# Matching Nanobody Side Chains to the Surface of DMP19

The C-terminal domain of this bacterial DMP19-type DNA mimic protein poses a problem of mixed chemistry. Its largely helical site sets hydrocarbon side chains among hydroxyls and carboxylates, so a binder must cover nonpolar surface without stranding polar groups away from water.

The target sequence is: MNISNAAVDAVFAKYADKDVDIQSLNDFDRSVILSISAQGIIDSGGFITFFEGDIQEGVDYQWFVDAYRNIGMEQLATNFAEILSLFPEGTPQVDLDERQNHLLRFFDDESPEYINILGALENAFFDNNESVYAAAEAYIVAKS

The starting nanobody is: EVQLVESGGGLVQAGGSLRLSCVASGINANVNHMAWYRQPPGNERDWVATILLYGTYYADSVKGRFTVSRDNAKNTLYLQMNSLEPEDTATYYCWDFLRDIWGQGTLVTVSS

Modelled complex:
């Protein structure tokens, strides 16, 4: 049990029962919400699951990289950016159907390089998930 | 401390539906960072669905059949399960992924 998650929880509570617009969040709150939310999904189903979601229009995937970096998880932020570079144009397709079709090609590609690269990069997220929660808490405490 | 209690499980025929609930209680209880998992008999826990402040995510095995939602006023997380199959038989758990707290589980049995 991580008894020091109270500050992170308070940030989430500010936006409970609201129609959250990620674009309208200040950089501080966005960093906390995006890093913890992405970590929760990645822990559950990896990056493939993370990219399959129907996320809000106008969300910039770079904001997830920035979120991990801002809370002090530099290696994870670097790995996140490298995973984004596996997509055409260096970022996942904005259109959900195009993005999901690209993800299917990861499995249809006769070259195992993409699967191996993704697996190696995402393992750090599984191995460091408790550190992400602690880093987000420390980030809030340091700013308060 | 926060406690999670699932309910709504039971016996249902294949093709049927059930709605599970997960109520969070205690000081500072909320359902802002929640997921559903299930543990089939004799197997490990498998992820089912996650609800974020800005979106929802589902395992491939339940997409189109299950819907996760919440009612923050009641501190309650829901899982609507439609078109149930025998393979959905499991104990269903809610998980607060920020606090790393699990409920006790509710058993769903789907008969053929």
């Amino acid at each position: 049990m991580n008894i020091s998650n109270a500050a992170v929880d308070a940030v989430f509570a500010k936006y409970a029962d609201k129609d959250v617009d990620i674009q309208s969040l200040n950089d501080f709150d966005r960093s906390v919400i995006l890093s913890i939310s992405a970590q929760g999904i990645i822990d559950s189903g990896g990056f493939i699951t993370f990219f399959e979601g129907d996320i809000q229009e106008g969300v910039d995937y770079q904001w997830f990289v920035d979120a991990y970096r801002n809370i002090g998880m530099e290696q994870l932020a670097t790995n996140f950016a490298e995973i984004l570079s596996l997509f055409p144009e260096g970022t996942p397709q904005v259109d959900l159907d195009e993005r999901q079709n690209h993800l299917l090609r990861f499995f249809d590609d006769e070259s195992p390089e993409y699967i191996n690269i993704l697996g190696a990069l995402e393992n750090a997220f599984f191995d460091n998930n408790e550190s992400v929660y602690a880093a987000a808490e420390a980030y809030i405490v340091a700013k308060s | 401390e926060v406690q999670l209690v699932e309910s709504g499980g039971g016996l249902v025929q294949a093709g049927g539906s059930l709605r599970l609930s997960c109520v969070a209680s205690g000081i500072n209880a909320n359902v802002n960072h929640m997921a559903w998992y299930r543990q089939p008999p004799g197997n490990e826990r498998d992820w089912v669905a996650t609800i974020l402040l800005y979106g929802t995510y589902y395992a491939d095995s339940v997409k189109g059949r299950f819907t996760v939602s919440r009612d923050n006023a009641k501190n309650t997380l829901y899982l609507q399960m439609n078109s149930l199959e025998p393979e959905d038989t499991a104990t269903y758990y809610c998980w607060d992924f920020l606090r790393d707290i699990w409920g006790q589980g509710t058993l769903v049995t789907v008969s053929s």

Numbering runs sequentially along each chain, with no antibody scheme. All structures and outcomes here are computed predictions, judged at the interface rather than measured. Each design modifies the working design, meaning the best so far.

## 1. F97W

The binder's Phe97, in CDR3, rests on target Gly40. Carrying F97W, the binder forms a predicted interaction weaker than that of the starting design. Tryptophan adds target Ile36 and Ser37, but hydrogen bonds from binder Tyr37 to target Ser44 and from the binder's Leu98 backbone to target Asn5 disappear. The larger ring may unsettle its neighbours.

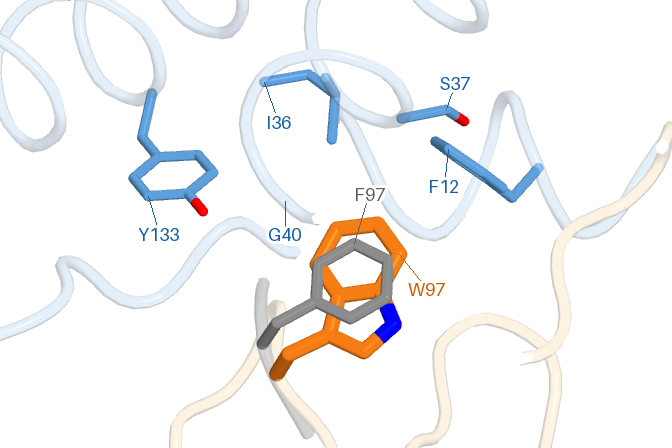
F97W beside target Ile36, Ser37 and Gly40, with the old side chain gray, the new one orange and target residues blue. The close-ups each come from a single predicted structure, whose polar contacts are dashed; a bond that most other predictions lack is treated as absent in the text.

## 2. Y54W

In CDR2, Tyr54 lies against target Ile22, Ile33, Leu34, Ser37 and Ile55. Introduce Y54W and predicted binding declines. The indole gives up target Ile22 and reaches Gln56 and Phe64, while the binder's CDR1 contacts rearrange. These changes offer no clear explanation, though the indole may be too broad.

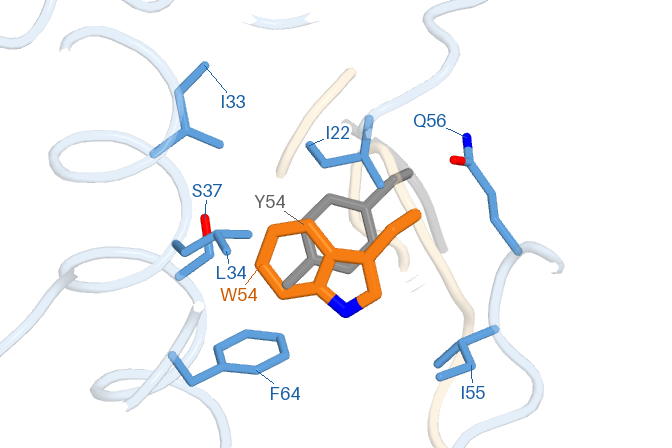
Y54W among target Ile22, Ile33, Leu34, Ile55 and Phe64.

## 3. L53Q

Leu53, also in CDR2, touches target Phe12 and Ile33. What L53Q produces is much weaker predicted binding. No reliable complex emerges, probably because an amide pays to shed water and finds no hydrogen-bonding partner in these hydrocarbon side chains.

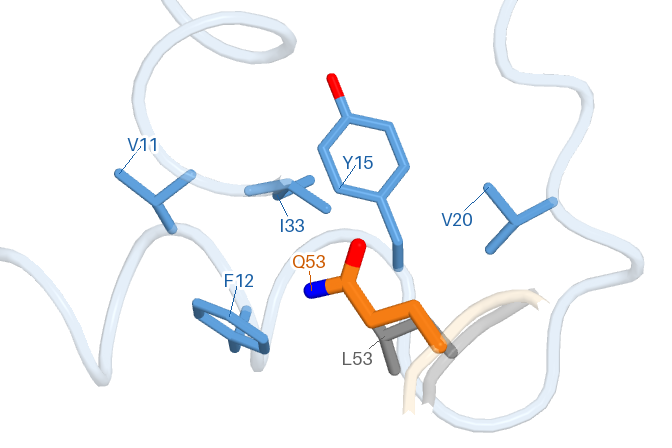
L53Q overlaid on the earlier pose, near target Phe12, Val20 and Ile33.

## 4. N30R/Y57E

Asn30 in CDR1 hydrogen-bonds to target Asp9, and Tyr57 in CDR2 covers target Ile41, Thr49, Phe50 and Gly53. With N30R/Y57E, the modelled interaction is far weaker than the working design's. Arginine only grazes target Asp9 and Ala13, glutamate keeps just Ile41 and Gly53, and binder Lys63 loses its salt bridge to target Glu52. A carboxylate plausibly suits this nonpolar patch poorly, but either substitution could contribute.

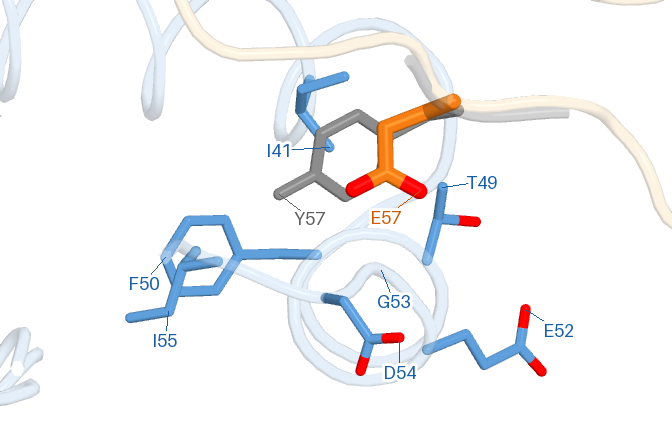
Y57E near target Ile41, Phe50, Glu52 and Gly53.

## 5. Y57F

Y57F removes only the hydroxyl from the ring covering target Ile41, Thr49, Phe50 and Gly53. Predicted binding improves, and this becomes the working design. The ring exchanges target Thr49 for Ile55, and binder Tyr54 gains a hydrogen bond to target Ser37. Meanwhile, binder Asn30 and His33 lose their hydrogen bonds to target Asp9, and binder Asn32 finds the backbone of target Tyr15. Without its hydroxyl, the ring probably settles more easily among the nonpolar side chains.

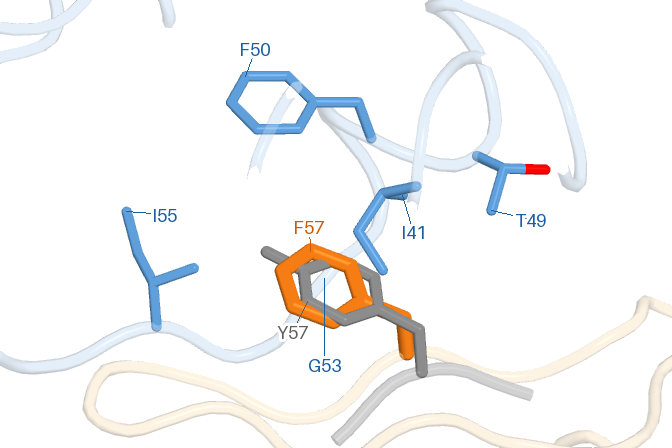
Y57F with target Ile41, Thr49, Phe50 and Ile55.

## 6. L52T/L53Y

In CDR2, Leu52 meets target Ser37 and Ile41, while Leu53 now touches target Val20 and Ile33. L52T/L53Y produces weaker computed binding. Threonine keeps the same partners, and tyrosine adds target Phe12 and Tyr15, hydrogen-bonding to the Phe12 backbone. Binder Asn32, however, loses its backbone partner. Crowding by the ring or thinner coverage by threonine could be responsible.

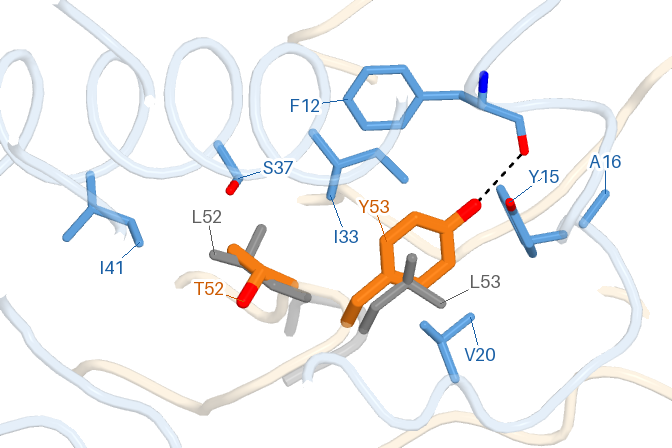
L52T/L53Y against target Phe12, Tyr15, Ile33, Ser37 and Ile41.

## 7. Y54R/F97I

Binder Tyr54 now sits among target Ile22, Leu34, Ser37, Ile55 and Phe64, while binder Phe97 merely brushes Ile36 and Ser37. Carrying Y54R/F97I, the binder forms a far weaker predicted interaction. It docks differently, with arginine at target Thr78 and Glu82 and isoleucine skimming Arg105. The cost of burying a charge in tyrosine's pocket is a likely cause, though the pair is not separated.

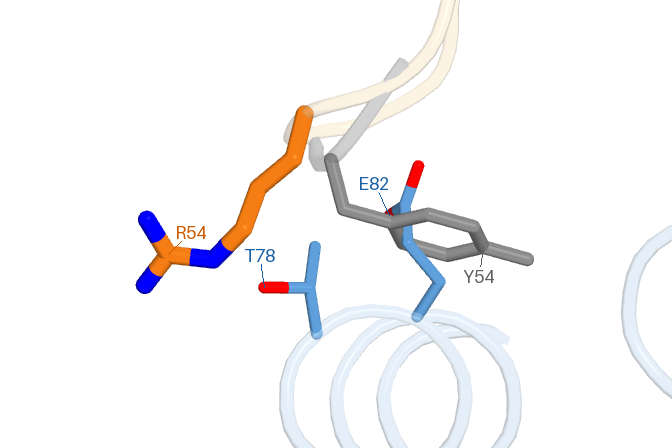
Y54R near target Thr78 and Glu82, with the two designs superimposed.

## 8. N32I/F57A

Asn32 in CDR1 touches target Ala16 and hydrogen-bonds to the Tyr15 backbone; binder Phe57 covers target Ile41, Phe50, Gly53 and Ile55. Introduce N32I/F57A and predicted binding falls sharply. The model finds no convincing placement. Isoleucine's side chain cannot hydrogen-bond and alanine cannot cover a ring's area, so either loss may matter.

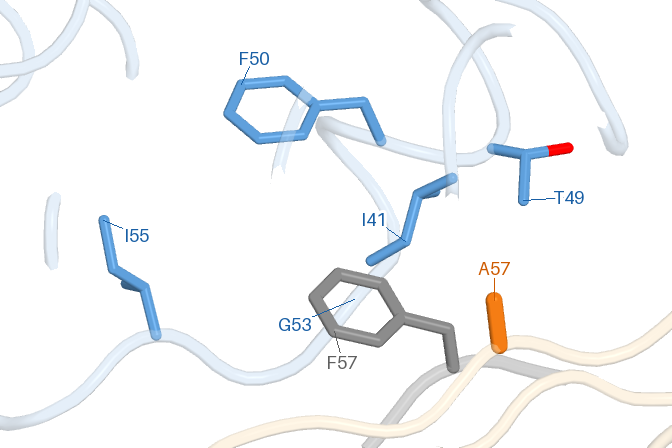
F57A with target Ile41, Phe50, Gly53 and Ile55.

## 9. N32Y/D100G

Binder Asn32 contacts target Tyr15 and Ala16, whereas Asp100 in CDR3 hardly reaches target Met1 and Ile3. What N32Y/D100G produces is much weaker modelled binding. The docking becomes uncertain. Tyrosine may be too large to approach the target backbone, or glycine may loosen CDR3.

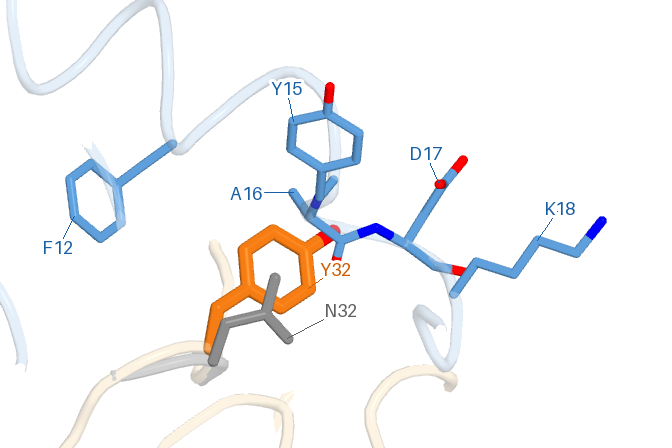
N32Y overlaid on the earlier pose, near target Phe12, Tyr15 and Ala16.

## 10. F57D/L98I

Binder Phe57 covers the patch around target Ile41 and Phe50, and Leu98 in CDR3 leans on target Phe12. With F57D/L98I, the predicted interaction is far weaker than the working design's. No dependable pose remains. Trading a ring for a charge seems the harsher change, but isoleucine's branching near the backbone could also interfere.

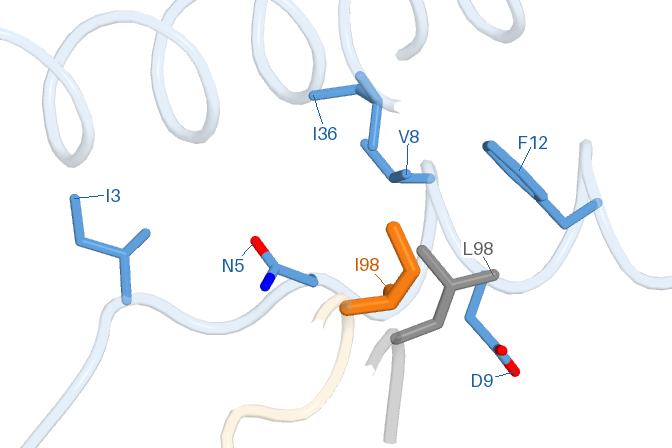
L98I near target Val8, Asp9, Phe12 and Ile36.

## 11. F57N

F57N alone replaces the ring on target Ile41, Phe50, Gly53 and Ile55 with a small, neutral amide. Computed binding drops steeply. The binder has no well-defined position, which suggests that losing the ring is costly even when no charge is introduced.

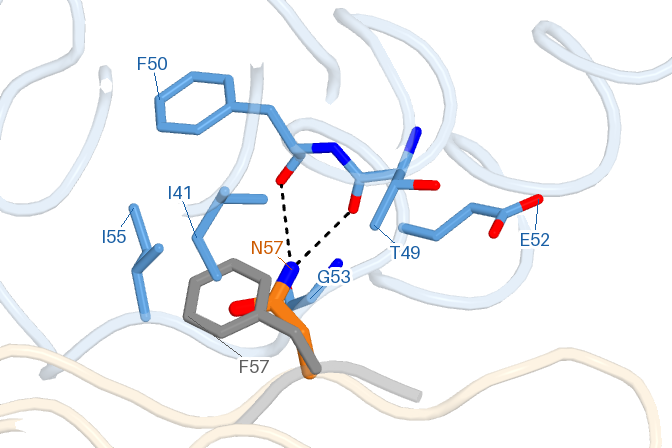
F57N beside target Ile41, Phe50 and Ile55.

## 12. F57I

F57I offers the same four target residues a branched hydrocarbon in place of the ring. It produces much weaker predicted binding. The binder shifts, its Thr50 leaves target Ile41, and the new isoleucine only grazes target Asn116 and Ile117. Hydrophobicity alone appears insufficient; the patch probably needs a flat, broad face.

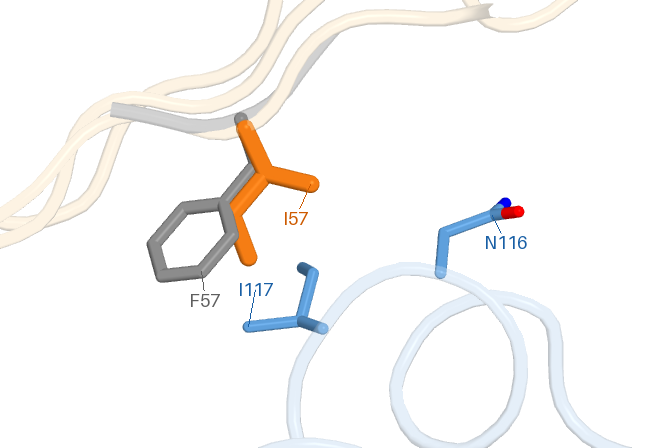
F57I near target Asn116 and Ile117, with the two designs superimposed.

## 13. L53F/F97L

Binder Leu53 rests on target Val20 and Ile33, and binder Phe97 lightly touches Ile36 and Ser37. Carrying L53F/F97L, the binder forms a weaker modelled interaction than the working design. The new phenylalanine keeps the same partners, and the backbone of binder Leu97 hydrogen-bonds to target Tyr133. The contacts do not account for the decline.

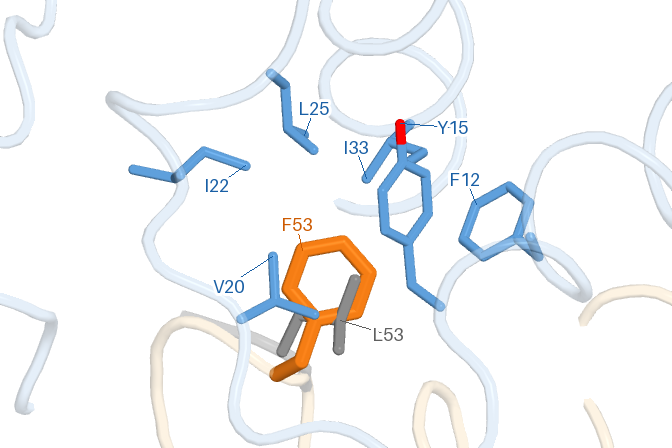
L53F among target Phe12, Tyr15, Val20 and Ile33.

## 14. T50W/F97G

Thr50 in CDR2 touches only target Ile41, while binder Phe97 makes marginal contact with Ile36 and Ser37. Introduce T50W/F97G and predicted binding improves, giving a new working design. Tryptophan lies over target Gly40 and Ile41, with hydrogen bonds to the Gly40 backbone and Ser44. Binder Gly97 hydrogen-bonds to target Tyr133, and binder His33 gains Ile36 and Ser37. Target Gly40, having no side chain, leaves helix surface open to a ring, and removing binder Phe97 may make room. Neither substitution can be credited alone.

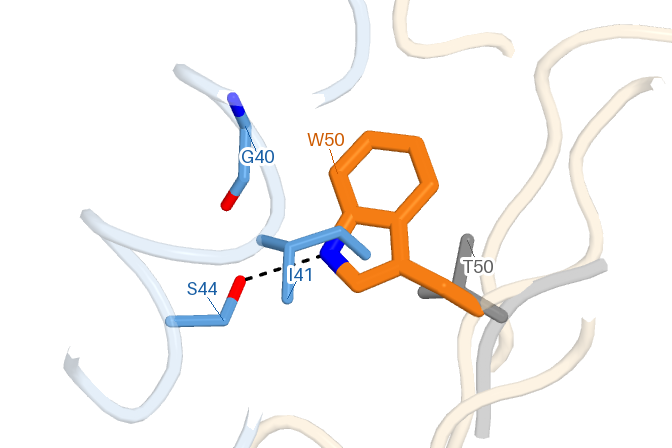
T50W against target Gly40, Ile41 and Ser44.

## 15. L53M/Y54I

Binder Leu53 touches target Val20 and Ile33; binder Tyr54 occupies the pocket of target Ile22, Leu34, Ile55 and Phe64 and hydrogen-bonds to Ser37. What L53M/Y54I produces is tighter predicted binding, and both substitutions are kept. Methionine adds target Phe12 and Tyr15. Isoleucine gives up Leu34 and the Ser37 hydrogen bond but retains a backbone hydrogen bond with target Gln56. A flexible chain beside a compact one may fit these adjoining hollows better, though their separate contributions are unknown.

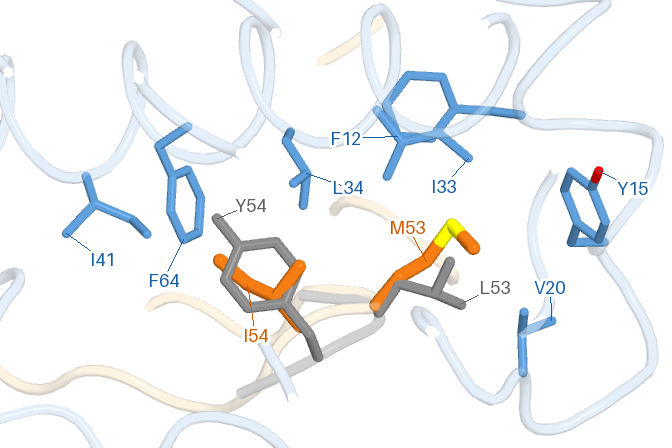
L53M/Y54I among target Phe12, Tyr15, Val20, Ile33 and Phe64.

## What the target wants

The best design carries T50W/L53M/Y54I/Y57F/F97G. It has a confidently modelled interface and is predicted to bind far better than the starting nanobody.

Its sequence is: EVQLVESGGGLVQAGGSLRLSCVASGINANVNHMAWYRQPPGNERDWVAWILMIGTFYADSVKGRFTVSRDNAKNTLYLQMNSLEPEDTATYYCWDGLRDIWGQGTLVTVSS

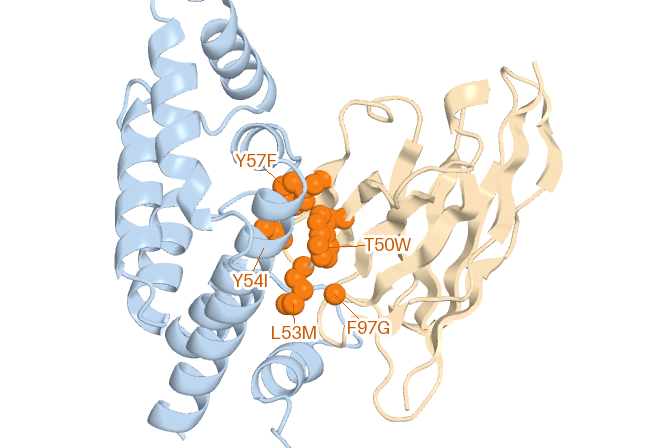
The final complex, with the target pale blue, the binder pale orange and side chains that differ from the start as orange spheres.

The predictions favor a largely nonpolar CDR2 as the core of the interface. Binder position 57 needs an aromatic ring on target Ile41 and Phe50, preferably phenylalanine. Positions 53 and 54 do best with methionine toward target Phe12 and Ile33 and isoleucine toward Ile22 and Phe64. Tryptophan at binder position 50, paired with glycine at 97, covers target Gly40.

Around this core, the favored design keeps binder Leu52 on target Ile41, Leu98 on target Phe12 and Asn32 against the target backbone. Binder Lys63 and Arg99 form salt bridges with target Glu52 and Asp9, respectively, although neither is tested by substitution.

The predictions disfavor a nonaromatic side chain at binder position 57, glutamine at 53 and tryptophan at 54 or 97. Charge at 54, rings at 53 and hydrophobic replacements at 32 also look unpromising, but that evidence comes only from paired substitutions.